# Mutational analysis of a minibinder against a XdhC and CoxI family protein

The target is a XdhC and CoxI family protein from *Salinicoccus alkaliphilus*, possibly a single domain of it.

Target sequence: MGLLRGRITIKETGVILLKENLKVYEAIAEAKESGKRAAVATVIKVIGSSYRREGAKMFVDETERNIGLISGGCLESDVAEEAKAVIKSGKPFTKFYDLDEDYVWGLGLGCPGKVMVYIERVS

Starting binder sequence: MTLEEAVMIVVGGPSEEFDEAMETLEEKLADEPDLIDRIKEGIKNAEDKYDAGYKAAKAFEEVV

Predicted complex (target, then binder):
Amino acid sequence: MGLLRGRITIKETGVILLKENLKVYEAIAEAKESGKRAAVATVIKVIGSSYRREGAKMFVDETERNIGLISGGCLESDVAEEAKAVIKSGKPFTKFYDLDEDYVWGLGLGCPGKVMVYIERVS
Amino acid sequence: MTLEEAVMIVVGGPSEEFDEAMETLEEKLADEPDLIDRIKEGIKNAEDKYDAGYKAAKAFEEVV
Repeated sequence: MGLLRGRITIKETGVILLKENLKVYEAIAEAKESGKRAAVATVIKVIGSSYRREGAKMFVDETERNIGLISGGCLESDVAEEAKAVIKSGKPFTKFYDLDEDYVWGLGLGCPGKVMVYIERVS
Repeated sequence: MTLEEAVMIVVGGPSEEFDEAMETLEEKLADEPDLIDRIKEGIKNAEDKYDAGYKAAKAFEEVV
């Protein structure tokens, strides 16, 4: 138990995101120390509704271990696939996902919103 | 921008809204100067943008 001051109140969903980002940051450090290649995907823009907001991160390493969520399940497989390509090329990649259109046309995983994801190699 | 939004931007690492988020934190947490100083010092000394996010998140973890 730290010295809990109770001076800053944020929603439980925000506390969860903060703690998930801490795990991602720790994974980045571990990958650098062990010489393991990795990338991080970051939600950089959200238009409309979303399960995760700007700043959400997903860590992906070369063994396909994933830490963190960027969409509550809808995008993680596709983003992990893009992250593997980023690890190989070393070139950052930005991808726009229009989940509203997928949701409306019945293509989707039931996720609303439009999300821009930035993926870069970190190790 | 709300306090929660600013916190999430600052702990999220790279963002075009980072400067605006920091201004919001300074305004809305004016009565927490030790916390603000800790966040600013952590960002200043960070090795990269992810390390800056880490240090900010550690600071907020103690007070949320």

All structures and binding effects here are computed rather than measured, and may be mistaken.

## 1. Tyr50Ile and Ala57Val

Both mutations lie in binder helix 4. Tyr50 contacts target Tyr25, Ile28, Val40 and Val122 and hydrogen-bonds to Glu120, while Ala57 meets target Leu22. The mutant is predicted to be harmful, so the starting design stays. Ile50 loses target Val40 and Glu120, and Val57 adds target Tyr25. Branched side chains may fit this helical face poorly, although either could be responsible.

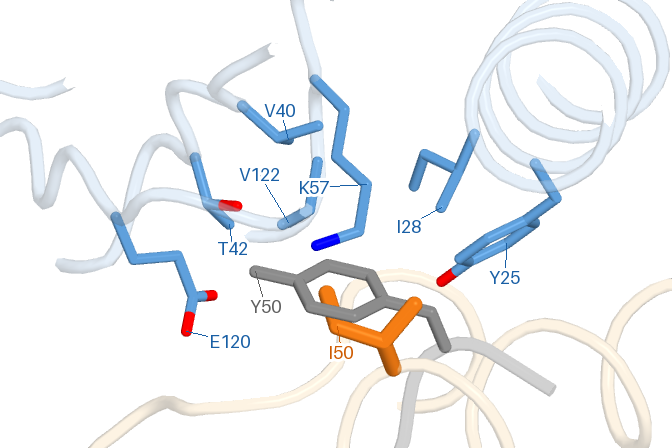
Tyr50Ile near target Tyr25, Ile28, Glu120 and Val122, with the old side chain gray, the new one orange and target residues blue. Each close-up shows one of several predicted models, with close polar atoms joined by dashes; the text counts only contacts that most of the models share.

## 2. Pro14Leu and Ile39Leu

Pro14, in a binder loop, only grazes target Lys57; Ile39, in helix 3, has no lasting target contact. Together the mutations are predicted to be helpful, and this becomes the best design so far. Leu14 reaches target Ile44, Glu54 and Gly55, whereas Leu39 remains outside the interface. Added hydrophobic burial at position 14 is the likelier cause, though it is not tested alone.

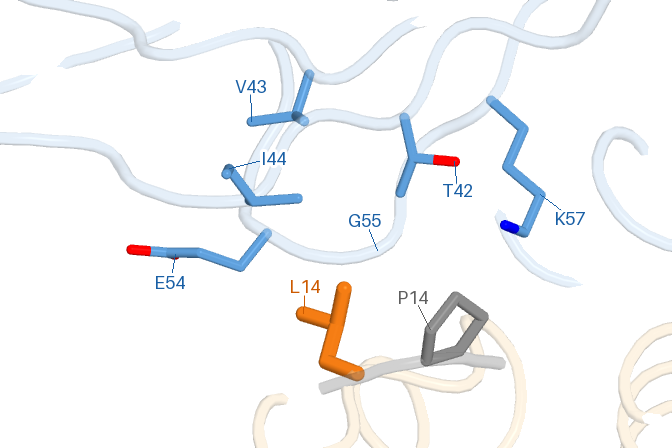
Pro14Leu with target Ile44, Glu54, Gly55 and Lys57.

## 3. Glu4Gln and Val11Tyr

In binder helix 1, Glu4 lies against target Ile10 and Lys11, hydrogen-bonding to the latter's backbone. Val11 touches target Leu18 and Asn21, and its backbone bonds to Tyr25. The pair is predicted to be very harmful and is discarded. The binder shifts: Gln4 bonds to the backbone of target Glu54 instead, and Tyr11 keeps only target Leu18. Lost charge or added bulk could each dislodge the helix.

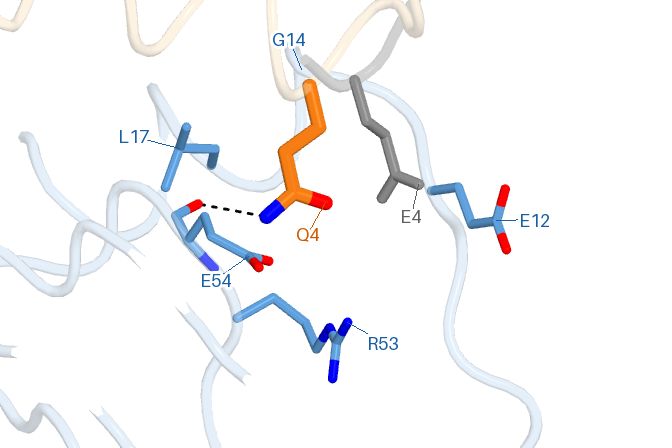
Glu4Gln near target Arg53 and Glu54, with the old binder overlaid on the new pose.

## 4. Tyr50Arg and Val64Ile

Binder Tyr50 sits among target Tyr25, Ile28, Glu120 and Val122, and the terminal Val64 among target Ile8, Ile10, Val15 and Leu18. Changing both is predicted to be severely harmful, and neither mutation is kept. In a shifted pose, Arg50 retains only target Tyr25 and Ile64 leaves its patch. A long, charged side chain probably suits the largely nonpolar site at 50 badly, but the extra bulk at 64 may contribute.

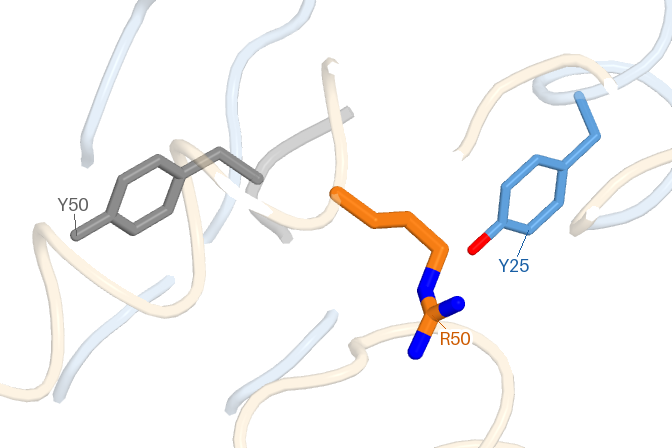
Tyr50Arg beside target Tyr25, with the old binder overlaid on the new pose.

## 5. Leu14Met and Val63Leu

Binder Leu14 covers target Ile44, Glu54 and Gly55. Val63, in helix 4, touches target Ile8 and forms backbone-to-backbone hydrogen bonds with Arg7 and Ile8. This mutant is predicted to be harmful and is set aside. Met14 keeps the same partners, but Leu63 loses the backbone bonds, suggesting that a larger side chain holds the chains apart.

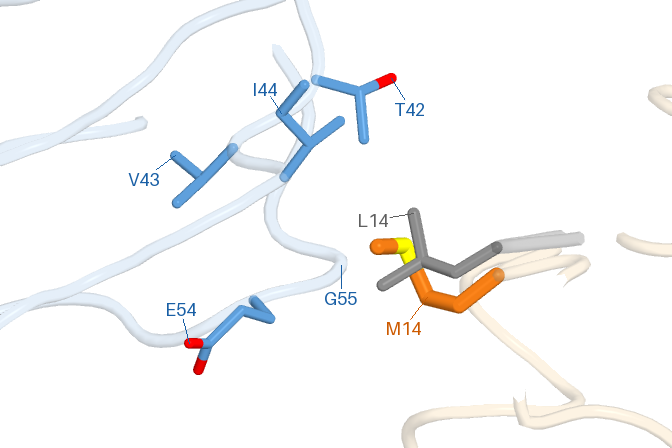
Leu14Met with target Ile44, Glu54 and Gly55.

## 6. Glu4Asp, Val11Ile and Glu62Asp

Binder Glu4 engages target Ile10 and Lys11, Val11 meets target Leu18, Asn21 and Tyr25, and Glu62 in helix 4 brushes target Leu4 and Arg5. These mutations are predicted to be harmless, but bring no gain and are not adopted. Asp4 preserves the glutamate's contacts, Ile11 loses only target Asn21, and Asp62 bonds through backbone to target Arg5. Conserved chemistry probably explains the tolerance.

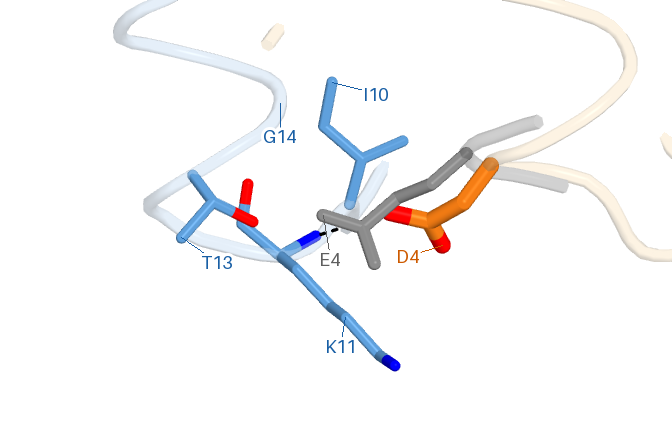
Glu4Asp with target Ile10 and Lys11.

## 7. Glu4Tyr and Val63Ile

Binder Glu4 and Val63 both hydrogen-bond to the backbone of one target loop, at Lys11 and at Arg7 and Ile8 respectively. Replacing them is predicted to be highly harmful, leaving the best design so far unchanged. Tyr4 moves to target Gly14, Leu17 and Arg53, while Ile63 merely skims the loop. Releasing this loop at both places plausibly accounts for the loss.

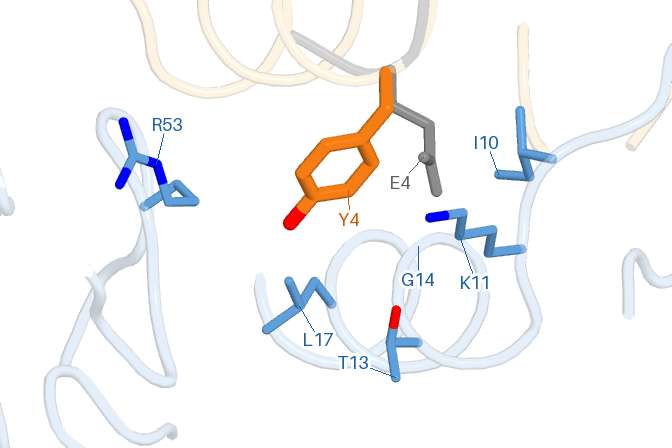
Glu4Tyr among target Ile10, Lys11, Gly14, Leu17 and Arg53.

## 8. Gly53Ile and Ala57Asn

These small residues of binder helix 4 face the target: Gly53 lightly meets its Tyr25, and Ala57 rests on its Leu22. The mutant is predicted to be very harmful and is dropped. The binder moves, and neither new residue finds a stable contact. Larger side chains here probably prevent the helices from approaching closely.

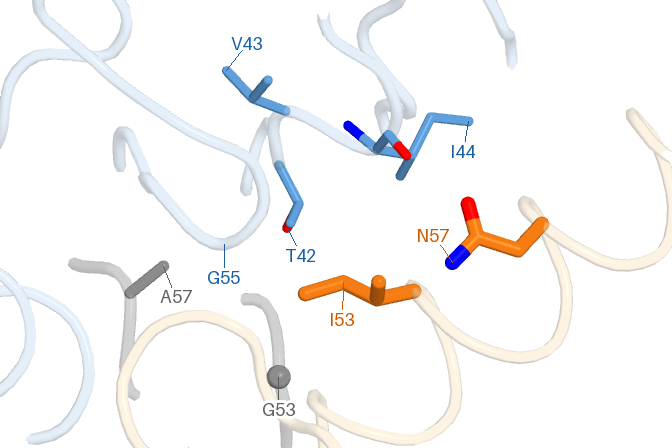
Gly53Ile and Ala57Asn with target Thr42, Val43, Ile44 and Gly55, the old binder overlaid on the new pose.

## 9. Glu4Phe, Leu14Met and Phe60Met

Binder Glu4 holds target Ile10 and Lys11, Leu14 lies over target Ile44, Glu54 and Gly55, and Phe60 in helix 4 spans target Ile8 and Leu18. The combination is predicted to be harmful and goes no further. Phe4 touches only target Gly14, Met14 only target Ile44, and Met60 only target Leu18. Every site loses contacts, so the cost may be shared.

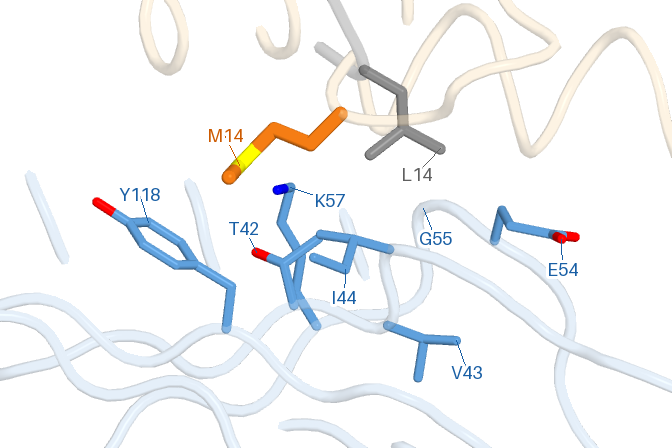
Leu14Met with target Ile44, Glu54, Gly55 and Lys57.

## 10. Glu4Asp and Phe60Leu

Binder Glu4 again starts against target Ile10 and Lys11, and Phe60 against target Ile8 and Leu18. The changes are predicted to be harmless, and the best design so far stands. Asp4 keeps the hydrogen bond, while Leu60 only brushes its partners. Binder Val7 and Glu61 gain contacts with target Ile10 and Leu18 respectively, perhaps compensating.

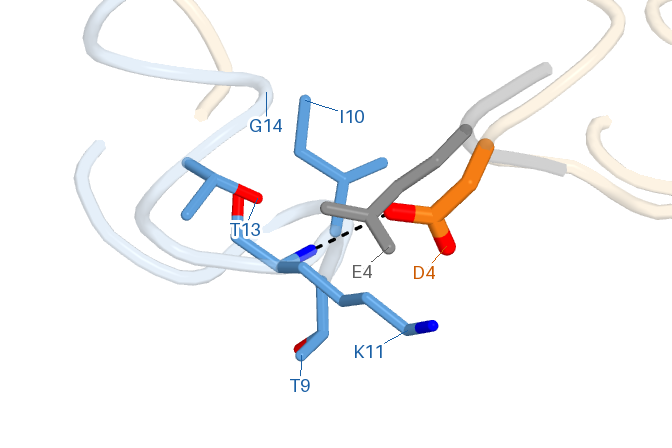
Glu4Asp beside target Thr9, Ile10 and Lys11.

## 11. Gly12Ser and Gly53Ala

The backbone of binder Gly12, ending helix 1, hydrogen-bonds to target Lys57, and Gly53 lies close to target Tyr25. The mutations are predicted to be strongly harmful and are rejected. The binder docks differently, with Ser12 losing its bond and Ala53 meeting target Thr42 and Tyr118. At least one position apparently needs glycine's small size or backbone freedom.

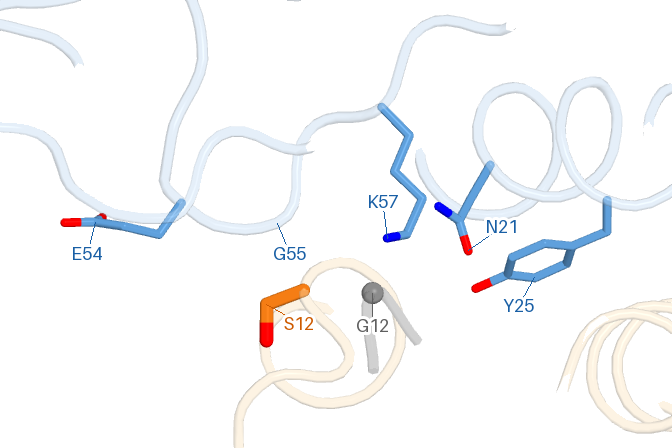
Gly12Ser with target Tyr25, Glu54, Gly55 and Lys57.

## 12. Glu4Asp, Tyr50His and Val63Ala

Binder Glu4 bonds to target Lys11, Tyr50 contacts target Tyr25, Ile28, Glu120 and Val122, and Val63 pairs with target Arg7 and Ile8. This mutant is predicted to be helpful, and all three mutations enter the best design so far. Asp4 keeps its contacts, His50 gives up only target Glu120, and Ala63 retains its backbone bond and packing with target Ile8. The contacts do not explain the gain. Since Asp4 appears in neutral mutants, a better fit of the smaller residue at 50 or 63 seems likelier.

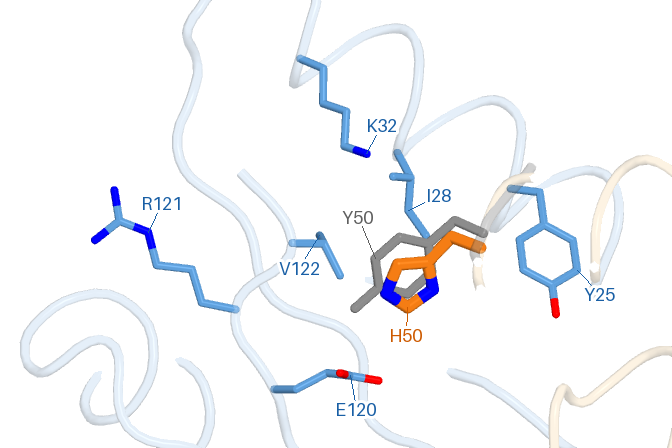
Tyr50His with target Tyr25, Ile28, Glu120 and Val122.

## 13. Met8Lys and Val64Gln

Binder Met8, in helix 1, touches target Leu17 and Gly55, and Val64 occupies the patch of target Ile8, Ile10, Val15 and Leu18. The substitutions are predicted to be harmful, so neither is retained. Lys8 keeps only target Leu17, and Gln64 trades the patch for a backbone bond to target Arg7. Polar side chains probably leave these nonpolar surfaces poorly covered.

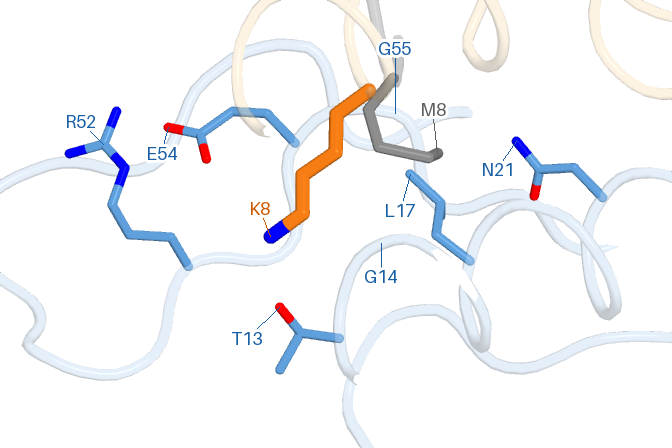
Met8Lys with target Gly14, Leu17 and Gly55.

## 14. Glu32Tyr and Lys58Val

Glu32, in a binder loop, grazes target Arg7 and Ile8, while Lys58 in helix 4 leans on target Leu22. The mutant is predicted to be harmless and does not displace the best design so far. Tyr32 settles against both its neighbours and bonds to the backbone of target Arg7, but Val58 nearly loses target Leu22. The effects may cancel, or both may be small.

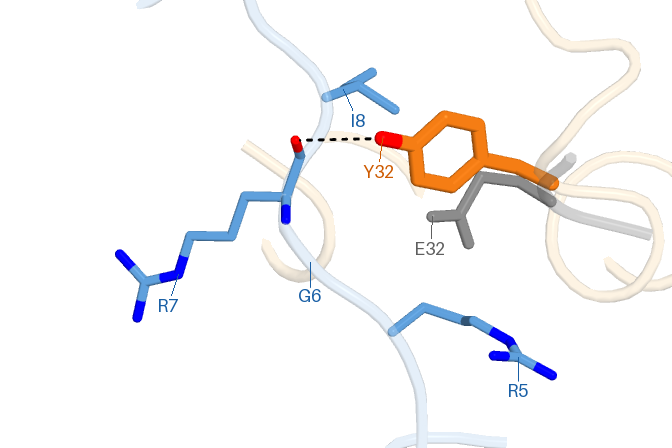
Glu32Tyr beside target Arg7 and Ile8.

## 15. Asp4Val and Val11His

Binder Asp4 contacts target Ile10 and bonds to Lys11, and Val11 meets target Leu18, Asn21 and Tyr25. Mutating both is predicted to be very harmful, and the pair is abandoned. Val4 loses the hydrogen bond, whereas His11 keeps its partners and adds a bond to target Asn21. Binder Leu29 and Phe60 also release target Ile8, and Ala63 loses its bond there, suggesting that a loosened target loop outweighs the new interaction.

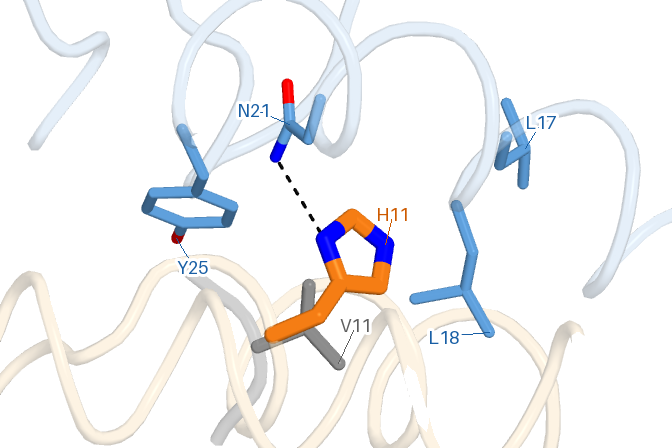
Val11His with target Leu18, Asn21 and Tyr25.

## 16. Met8Glu, Ala57Asp and Phe60Leu

Binder Met8 touches target Leu17 and Gly55, Ala57 target Leu22, and Phe60 target Ile8 and Leu18. This set is predicted to be harmful and is not carried forward. Glu8 forms a salt bridge with target Arg53, Asp57 wedges among target Leu18, Leu22 and Tyr25, and Leu60 loses target Ile8. Because Leu60 is tolerated in mutant 10, the likelier cost is placing acids against nonpolar residues.

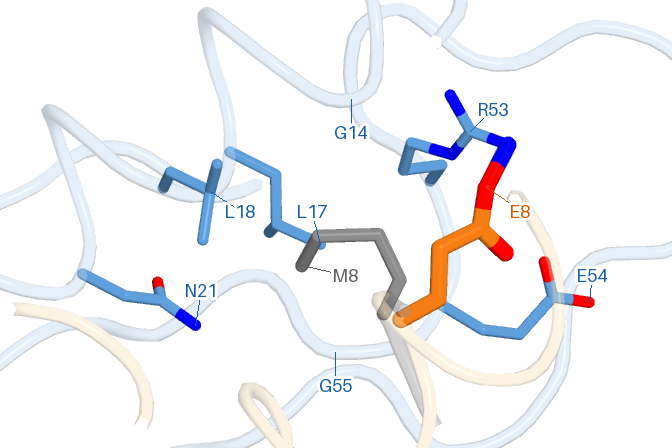
Met8Glu with target Leu17, Arg53 and Gly55.

## The final design

Mutant 12 is the best overall, carrying Glu4Asp, Pro14Leu, Ile39Leu, Tyr50His and Val63Ala. It is predicted to bind far better than the starting design, with a confidently modelled interface.

Final binder sequence: MTLDEAVMIVVGGLSEEFDEAMETLEEKLADEPDLIDRLKEGIKNAEDKHDAGYKAAKAFEEAV

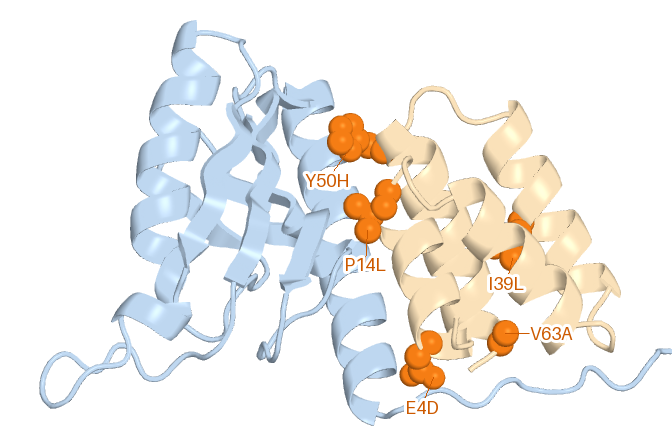
The final complex, with the target pale blue, the binder pale orange and side chains that differ from the start as orange spheres.

## What the predictions favor

Because mutations are tested in combination, these preferences are inferences. Along the target's Arg7 to Lys11 loop, the predictions favor a binder with an acid at position 4, a small residue at 63 that permits backbone pairing, and valine at 64. Phenylalanine at 60 bridges target Ile8 and Leu18, though leucine is tolerable.

Against the target's helices, they favor methionine at binder position 8, valine or isoleucine at 11, a compact ring such as histidine at 50, and alanine at 57, alongside the unvaried Tyr54. Leucine at 14 extends the interface to target Ile44, and the glycines at 12 and 53 are best preserved.

The changes to avoid are uncharged residues at binder position 4, rings at 11, methionine at 14, added bulk at 12, 53, 57 or 63, and polar or charged replacements at 8, 57 or 64. In these models, a new hydrogen bond or salt bridge does not make up for disturbed nonpolar packing.